# Side-chain swaps in a minibinder against a sliding clamp protein

The target is a DNA polymerase III beta sliding clamp C-terminal domain-containing protein from Paenibacillus.

Target sequence: MSKTLSKVDILSKFGKLFAYTGESRPILQGIHYGTNGIAFVTNAHFALRVSGMHNFQQPVTLNAKTGQPIEGVYPDLSRIFPTDFLEEFEISQAEVPEALLAAQCTAAVAVRLSKKVPTARLEIDDGIIYLSVDSQYPDLTLSAKIGDAPVKSKSLRTFNAEYFSTALAVFEAANTAVTLRLRGPNDPIVLSSDTGIDVLILPYRVSS

Starting binder, 68 residues: MKNKPLTKNEAKIIKEALEIYRKGSPKEFEKFLKKKEHLLSPEIVKFIKKIFKLILKEKKEEEEKEFR

Predicted structure:
Amino acid sequence: MSKTLSKVDILSKFGKLFAYTGESRPILQGIHYGTNGIAFVTNAHFALRVSGMHNFQQPVTLNAKTGQPIEGVYPDLSRIFPTDFLEEFEISQAEVPEALLAAQCTAAVAVRLSKKVPTARLEIDDGIIYLSVDSQYPDLTLSAKIGDAPVKSKSLRTFNAEYFSTALAVFEAANTAVTLRLRGPNDPIVLSSDTGIDVLILPYRVSS
Amino acid sequence: MKNKPLTKNEAKIIKEALEIYRKGSPKEFEKFLKKKEHLLSPEIVKFIKKIFKLILKEKKEEEEKEFR
């Protein structure tokens, strides 16, 4: 039986995995705590939003690694999270550990088989949701089921394999079900819980 | 024919195999795979061995560049 992490512990454990690690945008190195009980952290490619926090009286951004305050205006990420979706599919709390294992395997293989950035594909086909490796070698492919999608349509979205794995790890630690929320194929992917934890992942653009 | 999705157990074994290679040696990887391959289809075993060969080839090429 896994220990359930609080929202504070989730930000403490995972915040640095979402934060920007370069030097050119210091404000993004931090976790932003607003006065409205919502915390954000992002590297401009994926983002963690945690709602229903104990409010600070003033907004503050704290470095995700050191905890030191960072001066500046944090970007308004509330505008980036979509509020309308075309499809939503649930991964039950009991299924999240298995989905996380599939995502971790996919990311580990993608590190070896993708050309540059370890990339994966989120595929819906024949009523099943798959994660598959975006491999530079056509004869070396791998896919793993992460859930069910009772639809007849097909879709494919490409994204950083490590971001999806990190997102599922957050929800496993929170011990919740996850709703996978989808718009068009070039729109962000959102993973949400009913408890006020959300992860947004921007698609990885593949040039033809 | 489309590739068959991995089972939970297959995904776990593949992940463990790759982690053993990252931390250990080629001999430790082969020992682990020999111990576990009865839990995998022959096709999956062949796939894992292909990945392992690619990793060894890339490592050898990096060492030759650094030596020169």
């Amino acid at each position: 039986m896994s220990k359930t992490l609080s929202k504070v512990d989730i930000l403490s454990k995972f915040g640095k995995l979402f934060a920007y690690t370069g030097e050119s945008r210091p404000i993004l190195q931090g976790i932003h705590y607003g006065t409205n009980g919502i915390a954000f952290v992002t590297n401009a490619h994926f983002a963690l939003r945690v709602s229903g926090m104990h409010n600070f009286q003033q907004p503050v951004t704290l470095n995700a690694k050191t905890g030191q305050p960072i001066e500046g205006v944090y970007p308004d990420l509330s505008r980036i999270f979509p509020t309308d979706f075309l499809e939503e599919f649930e991964i039950s709390q009991a299924e999240v550990p298995e989905a996380l294992l599939a995502a971790q395997c996919t990311a580990a293989v993608a590190v070896r088989l993708s050309k540059k950035v370890p990339t994966a594909r989120l595929e819906i086909d024949d009523g099943i949701i798959y994660l598959s490796v975006d491999s530079q070698y056509p004869d070396l492919t791998l896919s793993a089921k992460i859930g069910d999608a009772p639809v007849k349509s097909k879709s494919l979205r490409t994204f950083n394999a490590e971001y999806f794995s990190t997102a599922l790890a957050v929800f496993e630690a929170a011990n919740t079900a996850v709703t996978l929320r989808l718009r068009g194929p070039n729109d962000p992917i959102v993973l949400s819980s009913d408890t006020g934890i959300d992860v947004l992942i921007l698609p990885y653009r593949v040039s033809s | 024919m489309k590739n068959k999705p991995l089972t939970k157990n297959e995904a776990k074994i593949i992940k463990e195999a790759l982690e053993i290679y990252r931390k250990g040696s080629p001999k430790e990887f082969e020992k682990f795979l020999k111990k576990k391959e009865h839990l995998l289809s022959p096709e999956i075993v062949k796939f894992i061995k292909k990945i392992f060969k690619l990793i060894l080839k890339e490592k050898k090429e990096e060492e030759e560049k650094e030596f020169r």

Nothing here comes from experiment; every structure and every effect on binding is a prediction.

## Ile14 to asparagine, Leu18 to tryptophan

Asparagine in place of the binder's Ile14, with tryptophan in place of Leu18, is predicted to weaken binding. In the parent, both project from helix 1, Ile14 onto the target's Cys105 and Leu18 onto its Ala108 and Val109. Polarity or bulk may suit this nonpolar patch poorly, but the candidate cannot be placed reliably.

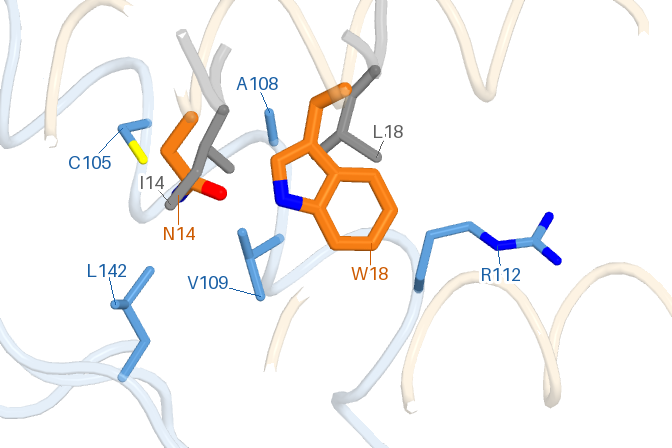
Asn14 and Trp18 (orange) replace isoleucine and leucine (gray) near the target's Cys105, Ala108 and Val109 (blue). Here and below, any dashes link polar atoms that lie close in one sampled model; some don't hold up in repeat predictions, and the text doesn't count them.

## Lys2 to asparagine, Ile14 to tryptophan

Predicted binding also weakens with asparagine in place of Lys2 and tryptophan in place of Ile14. Lys2, in the opening loop, only grazes the target's Asp125. An indole might be too large where Ile14 meets the target's Cys105, though the new complex is too uncertain to tell.

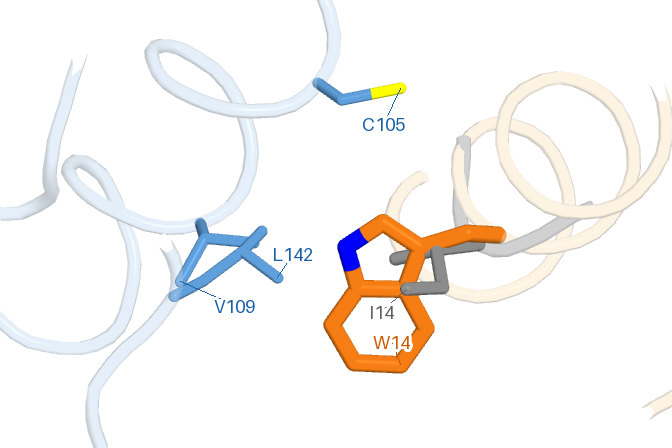
Tryptophan in place of Ile14, with the target's Cys105, Val109 and Leu142.

## Arg22 to isoleucine, Ile55 to valine

Isoleucine in place of Arg22 and valine in place of Ile55 leave predicted binding about the same. Arg22 has no lasting partner, while Ile55, in helix 3, leans on the target's Arg112. No dependable pose shows what the replacements do, and neither is kept.

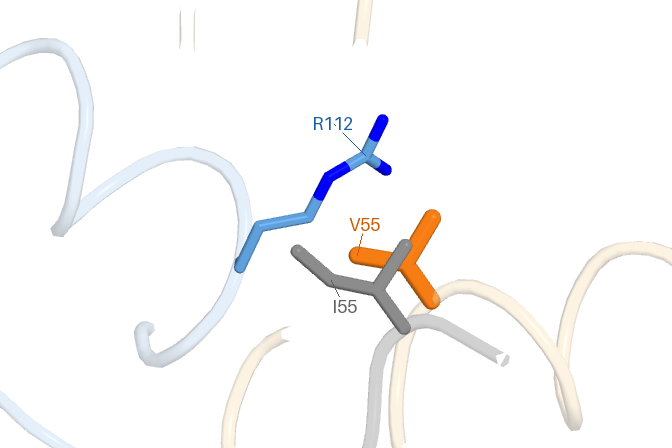
Valine in place of Ile55, beside the target's Arg112.

## Leu6 and Glu58 to arginine

A candidate with arginine in place of both Leu6 and Glu58 is predicted to bind more weakly. Leu6 rests on the target's Leu142 and hydrogen-bonds to its Ser143, backbone to backbone; Glu58 merely brushes the target's Arg112. Lost packing or charge repulsion could be responsible, but the candidate's placement is unresolved.

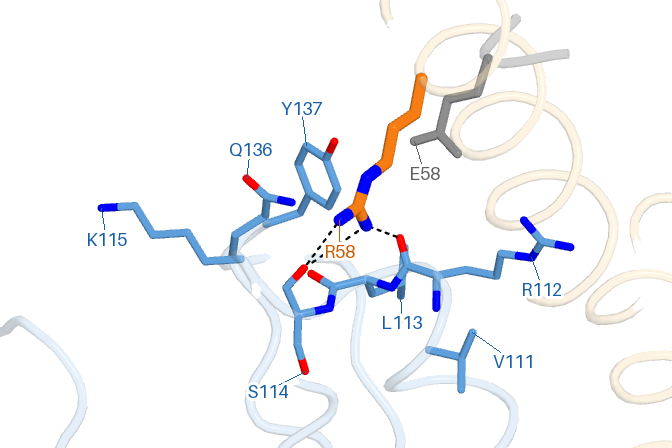
Arginine in place of Glu58, with the target's Arg112, Lys115 and Tyr137.

## Phe47 to glutamate, Leu54 to arginine

With glutamate in place of Phe47 and arginine in place of Leu54, predicted binding hardly changes. Phe47 covers the target's Leu140, Thr141 and Leu142, and Leu54 meets its Tyr137 and Leu140. Charges would ordinarily be costly on such a surface, and there is no trustworthy pose to explain the result. The starting design remains the parent.

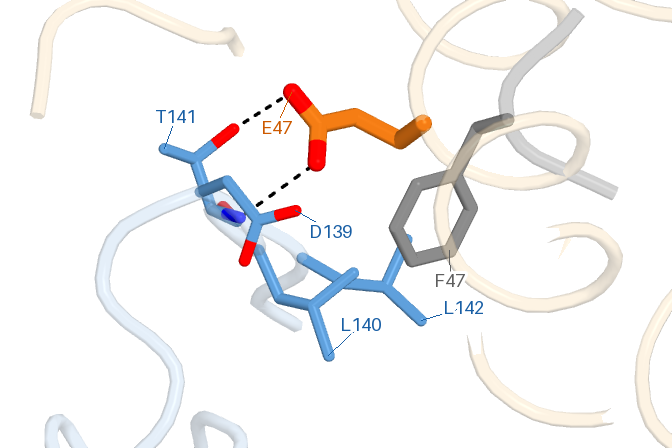
Glutamate in place of Phe47, with the target's Asp139 through Leu142.

## Lys4 to leucine, Leu18 to tyrosine

Putting leucine in place of Lys4 and tyrosine in place of Leu18 is predicted to weaken binding. Lys4 makes no persistent contact, so suspicion falls on the ring, which, like tryptophan, may crowd the target's Ala108 and Val109. An uncertain pose leaves that a guess.

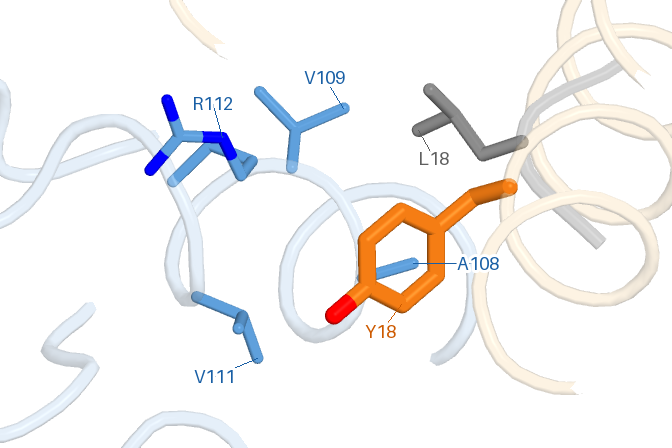
Tyrosine in place of Leu18, near the target's Ala108, Val109 and Arg112.

## Ala11 to methionine

Methionine in place of Ala11 is predicted to strengthen binding. From helix 1, alanine touches the target's Leu101 and Cys105; methionine keeps both and also reaches its Ala102. The longer, flexible side chain probably fills nonpolar space that a methyl leaves empty. This candidate becomes the parent.

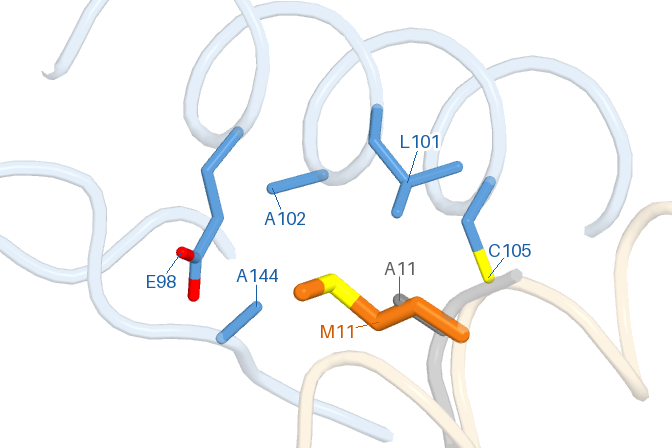
Methionine in place of Ala11, among the target's Leu101, Ala102 and Cys105.

## Lys2 to arginine, Ile55 to methionine

Stronger binding is predicted for arginine in place of Lys2 together with methionine in place of Ile55. Lys2 has no settled partner, whereas arginine forms salt bridges with the target's Glu123 and Asp125 and lies against its Tyr130. Met55 inherits the contact with the target's Arg112. The broad guanidinium group looks the likelier contributor, but the swaps are not tested separately. Both carry forward.

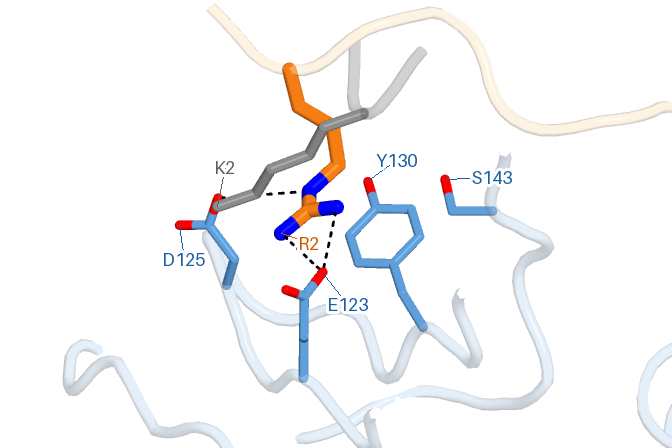
Arginine in place of Lys2, with the old binder overlaid on the new pose, near the target's Glu123, Asp125 and Tyr130.

## Lys8 to methionine

Methionine in place of Lys8 makes no appreciable difference to predicted binding. Lysine, early in helix 1, lies against the target's Glu98, and methionine adds a contact with its Leu101. Perhaps that only offsets losing a positive charge beside an acid. Lys8 stays.

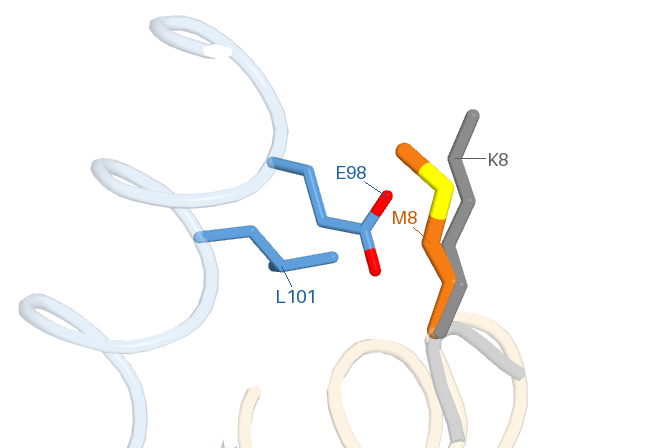
Methionine in place of Lys8, beside the target's Glu98 and Leu101.

## Leu6 to proline, Arg22 to aspartate

Proline in place of Leu6 and aspartate in place of Arg22 are together predicted to strengthen binding. Proline stays on the target's Leu142 but, lacking an amide hydrogen, cannot donate a hydrogen bond, and the backbone link to the target's Ser143 disappears. Asp22 gains a salt bridge with the target's Arg112, which arginine would tend to repel, and the binder's Ile14 now also reaches Leu142. Either swap could contribute, and both enter the parent.

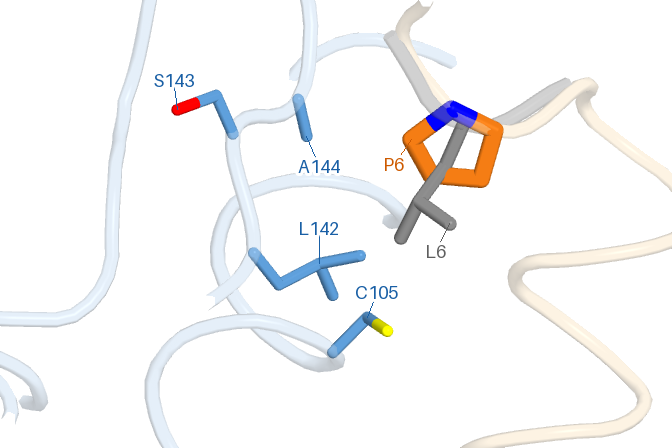
Proline in place of Leu6, with the target's Leu142, Ser143 and Ala144.

## Phe47 to tyrosine, Ile51 to glutamine

Tyrosine in place of Phe47 and glutamine in place of Ile51 are predicted to weaken binding greatly. Tyrosine retains the target's Leu140 through Leu142 but loses its Val109 and Leu113. Glutamine keeps the target's Leu113 but loses its Arg112, and the binder's Ile14 leaves Leu142. Both swaps bring polar groups to a largely hydrophobic patch, plausibly at a cost in desolvation.

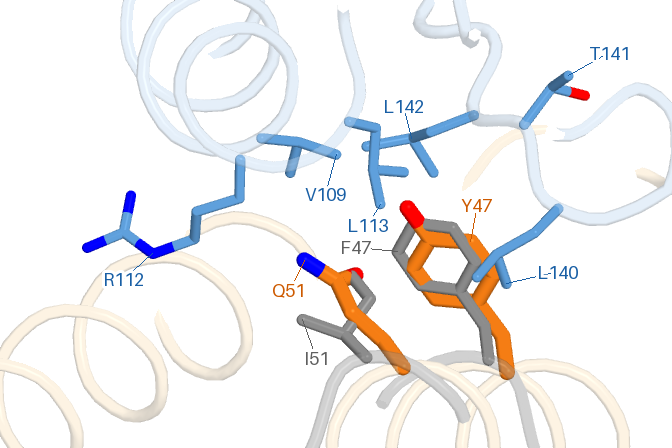
Tyr47 and Gln51 replace phenylalanine and isoleucine near the target's Val109, Leu113 and Leu140.

## Pro6 to glutamate, Lys8 to valine

For glutamate in place of Pro6 and valine in place of Lys8, the prediction is weaker binding. Position 6 and the binder's Ile14 both let go of the target's Leu142, and Arg2 loses its salt bridge to the target's Asp125. Valine keeps the target's Glu98 and adds its Leu101, while the binder's Arg2 and Asn3 engage the target's Thr141, but these gains apparently fall short.

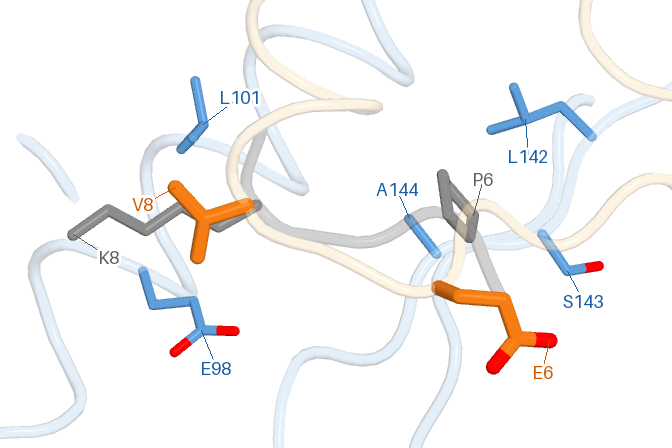
Glu6 and Val8 replace proline and lysine near the target's Glu98, Leu101 and Leu142.

## Leu18 to isoleucine

Predicted binding is essentially unchanged by isoleucine in place of Leu18. Both isomers sit on the target's Ala108 and Val109, suggesting that this spot accepts either shape. A salt bridge appears between the binder's Glu58 and the target's Arg112 without evident net benefit, and the parent keeps leucine.

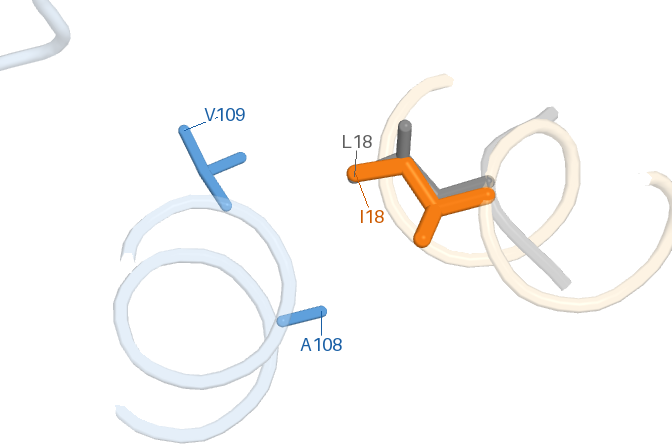
Isoleucine in place of Leu18, beside the target's Ala108 and Val109.

## Phe47 to histidine, Met55 to serine

Histidine in place of Phe47, with serine in place of Met55, sharply weakens predicted binding. Phenylalanine spans the target's Val109, Leu113 and Leu140 through Leu142, of which histidine holds only Leu140. Serine scarcely reaches the target's Arg112, where methionine packed, although the binder's Leu18 backbone gains a hydrogen bond there. Ile14 also loses the target's Leu142. The smaller, more polar pair probably leaves helix 3 underpacked.

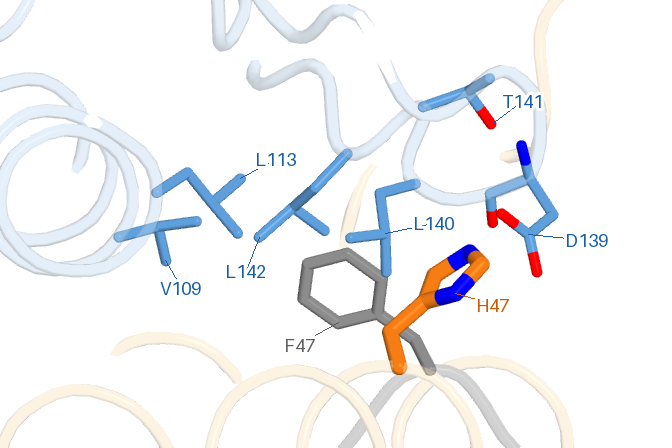
Histidine in place of Phe47, with the target's Val109, Leu113, Leu140 and Leu142.

## Lys15 to isoleucine, Leu54 to histidine

Isoleucine in place of Lys15 and histidine in place of Leu54 are predicted to strengthen binding. Isoleucine gives up a hydrogen bond to the target's Gln104 but still rests against it and Cys105. Leu54 touches only the target's Tyr137 in this parent, while the histidine ring also meets its Leu113 and Leu140.

Elsewhere, the binder's Pro6 and Lys8 pick up the target's Ala144 and Leu101, while Ile14, Phe47 and Ile51 lose the target's Leu142, Leu113 and Arg112, respectively. Broader packing at position 54 may help, as may a nonpolar residue at 15. Both are kept.

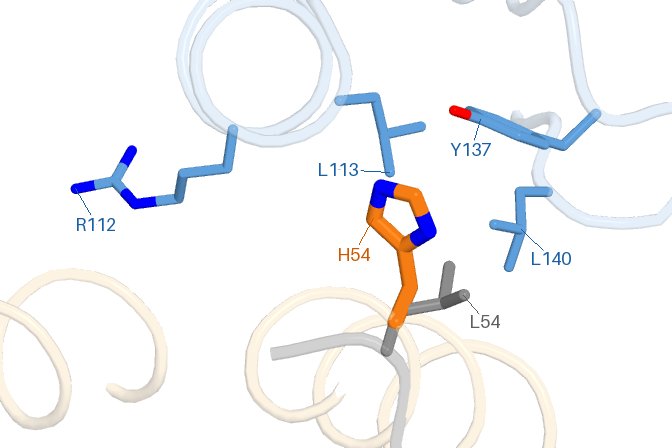
Histidine in place of Leu54, among the target's Leu113, Tyr137 and Leu140.

## What this target wants from a binder

The best design combines Arg2, Pro6, Met11, Ile15, Asp22, His54 and Met55, and is predicted to bind far more strongly than the start, through a confidently modelled interface.

Final sequence: MRNKPPTKNEMKIIIEALEIYDKGSPKEFEKFLKKKEHLLSPEIVKFIKKIFKHMLKEKKEEEEKEFR

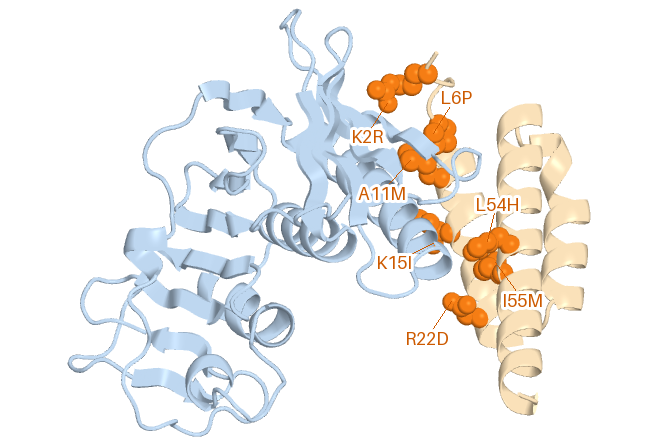
The final complex, with the target pale blue, the binder pale orange and the changed side chains as orange spheres.

The predictions favor an aliphatic face on binder helix 1, at positions 11, 14, 15 and 18, against the target helix from Leu101 to Val109. Methionine at 11 is the only gain isolated by a single swap. On helix 3, they favor phenylalanine at 47, isoleucine at 51 and histidine at 54 around the target's Leu140, with methionine at 55 against its Arg112. At the edges, proline at 6 covers the target's Leu142, arginine at 2 pairs with its Glu123 and Asp125, and aspartate at 22 with its Arg112.

The predictions discourage large aromatics at 14 or 18, asparagine at 14 and charge at 6, though all that evidence comes from paired swaps. The steepest predicted losses combine a more polar ring at 47 with a polar residue at 51 or 55. Since the early Glu47 candidate changes little, albeit without a reliable pose, it is those combinations that the predictions most clearly warn against.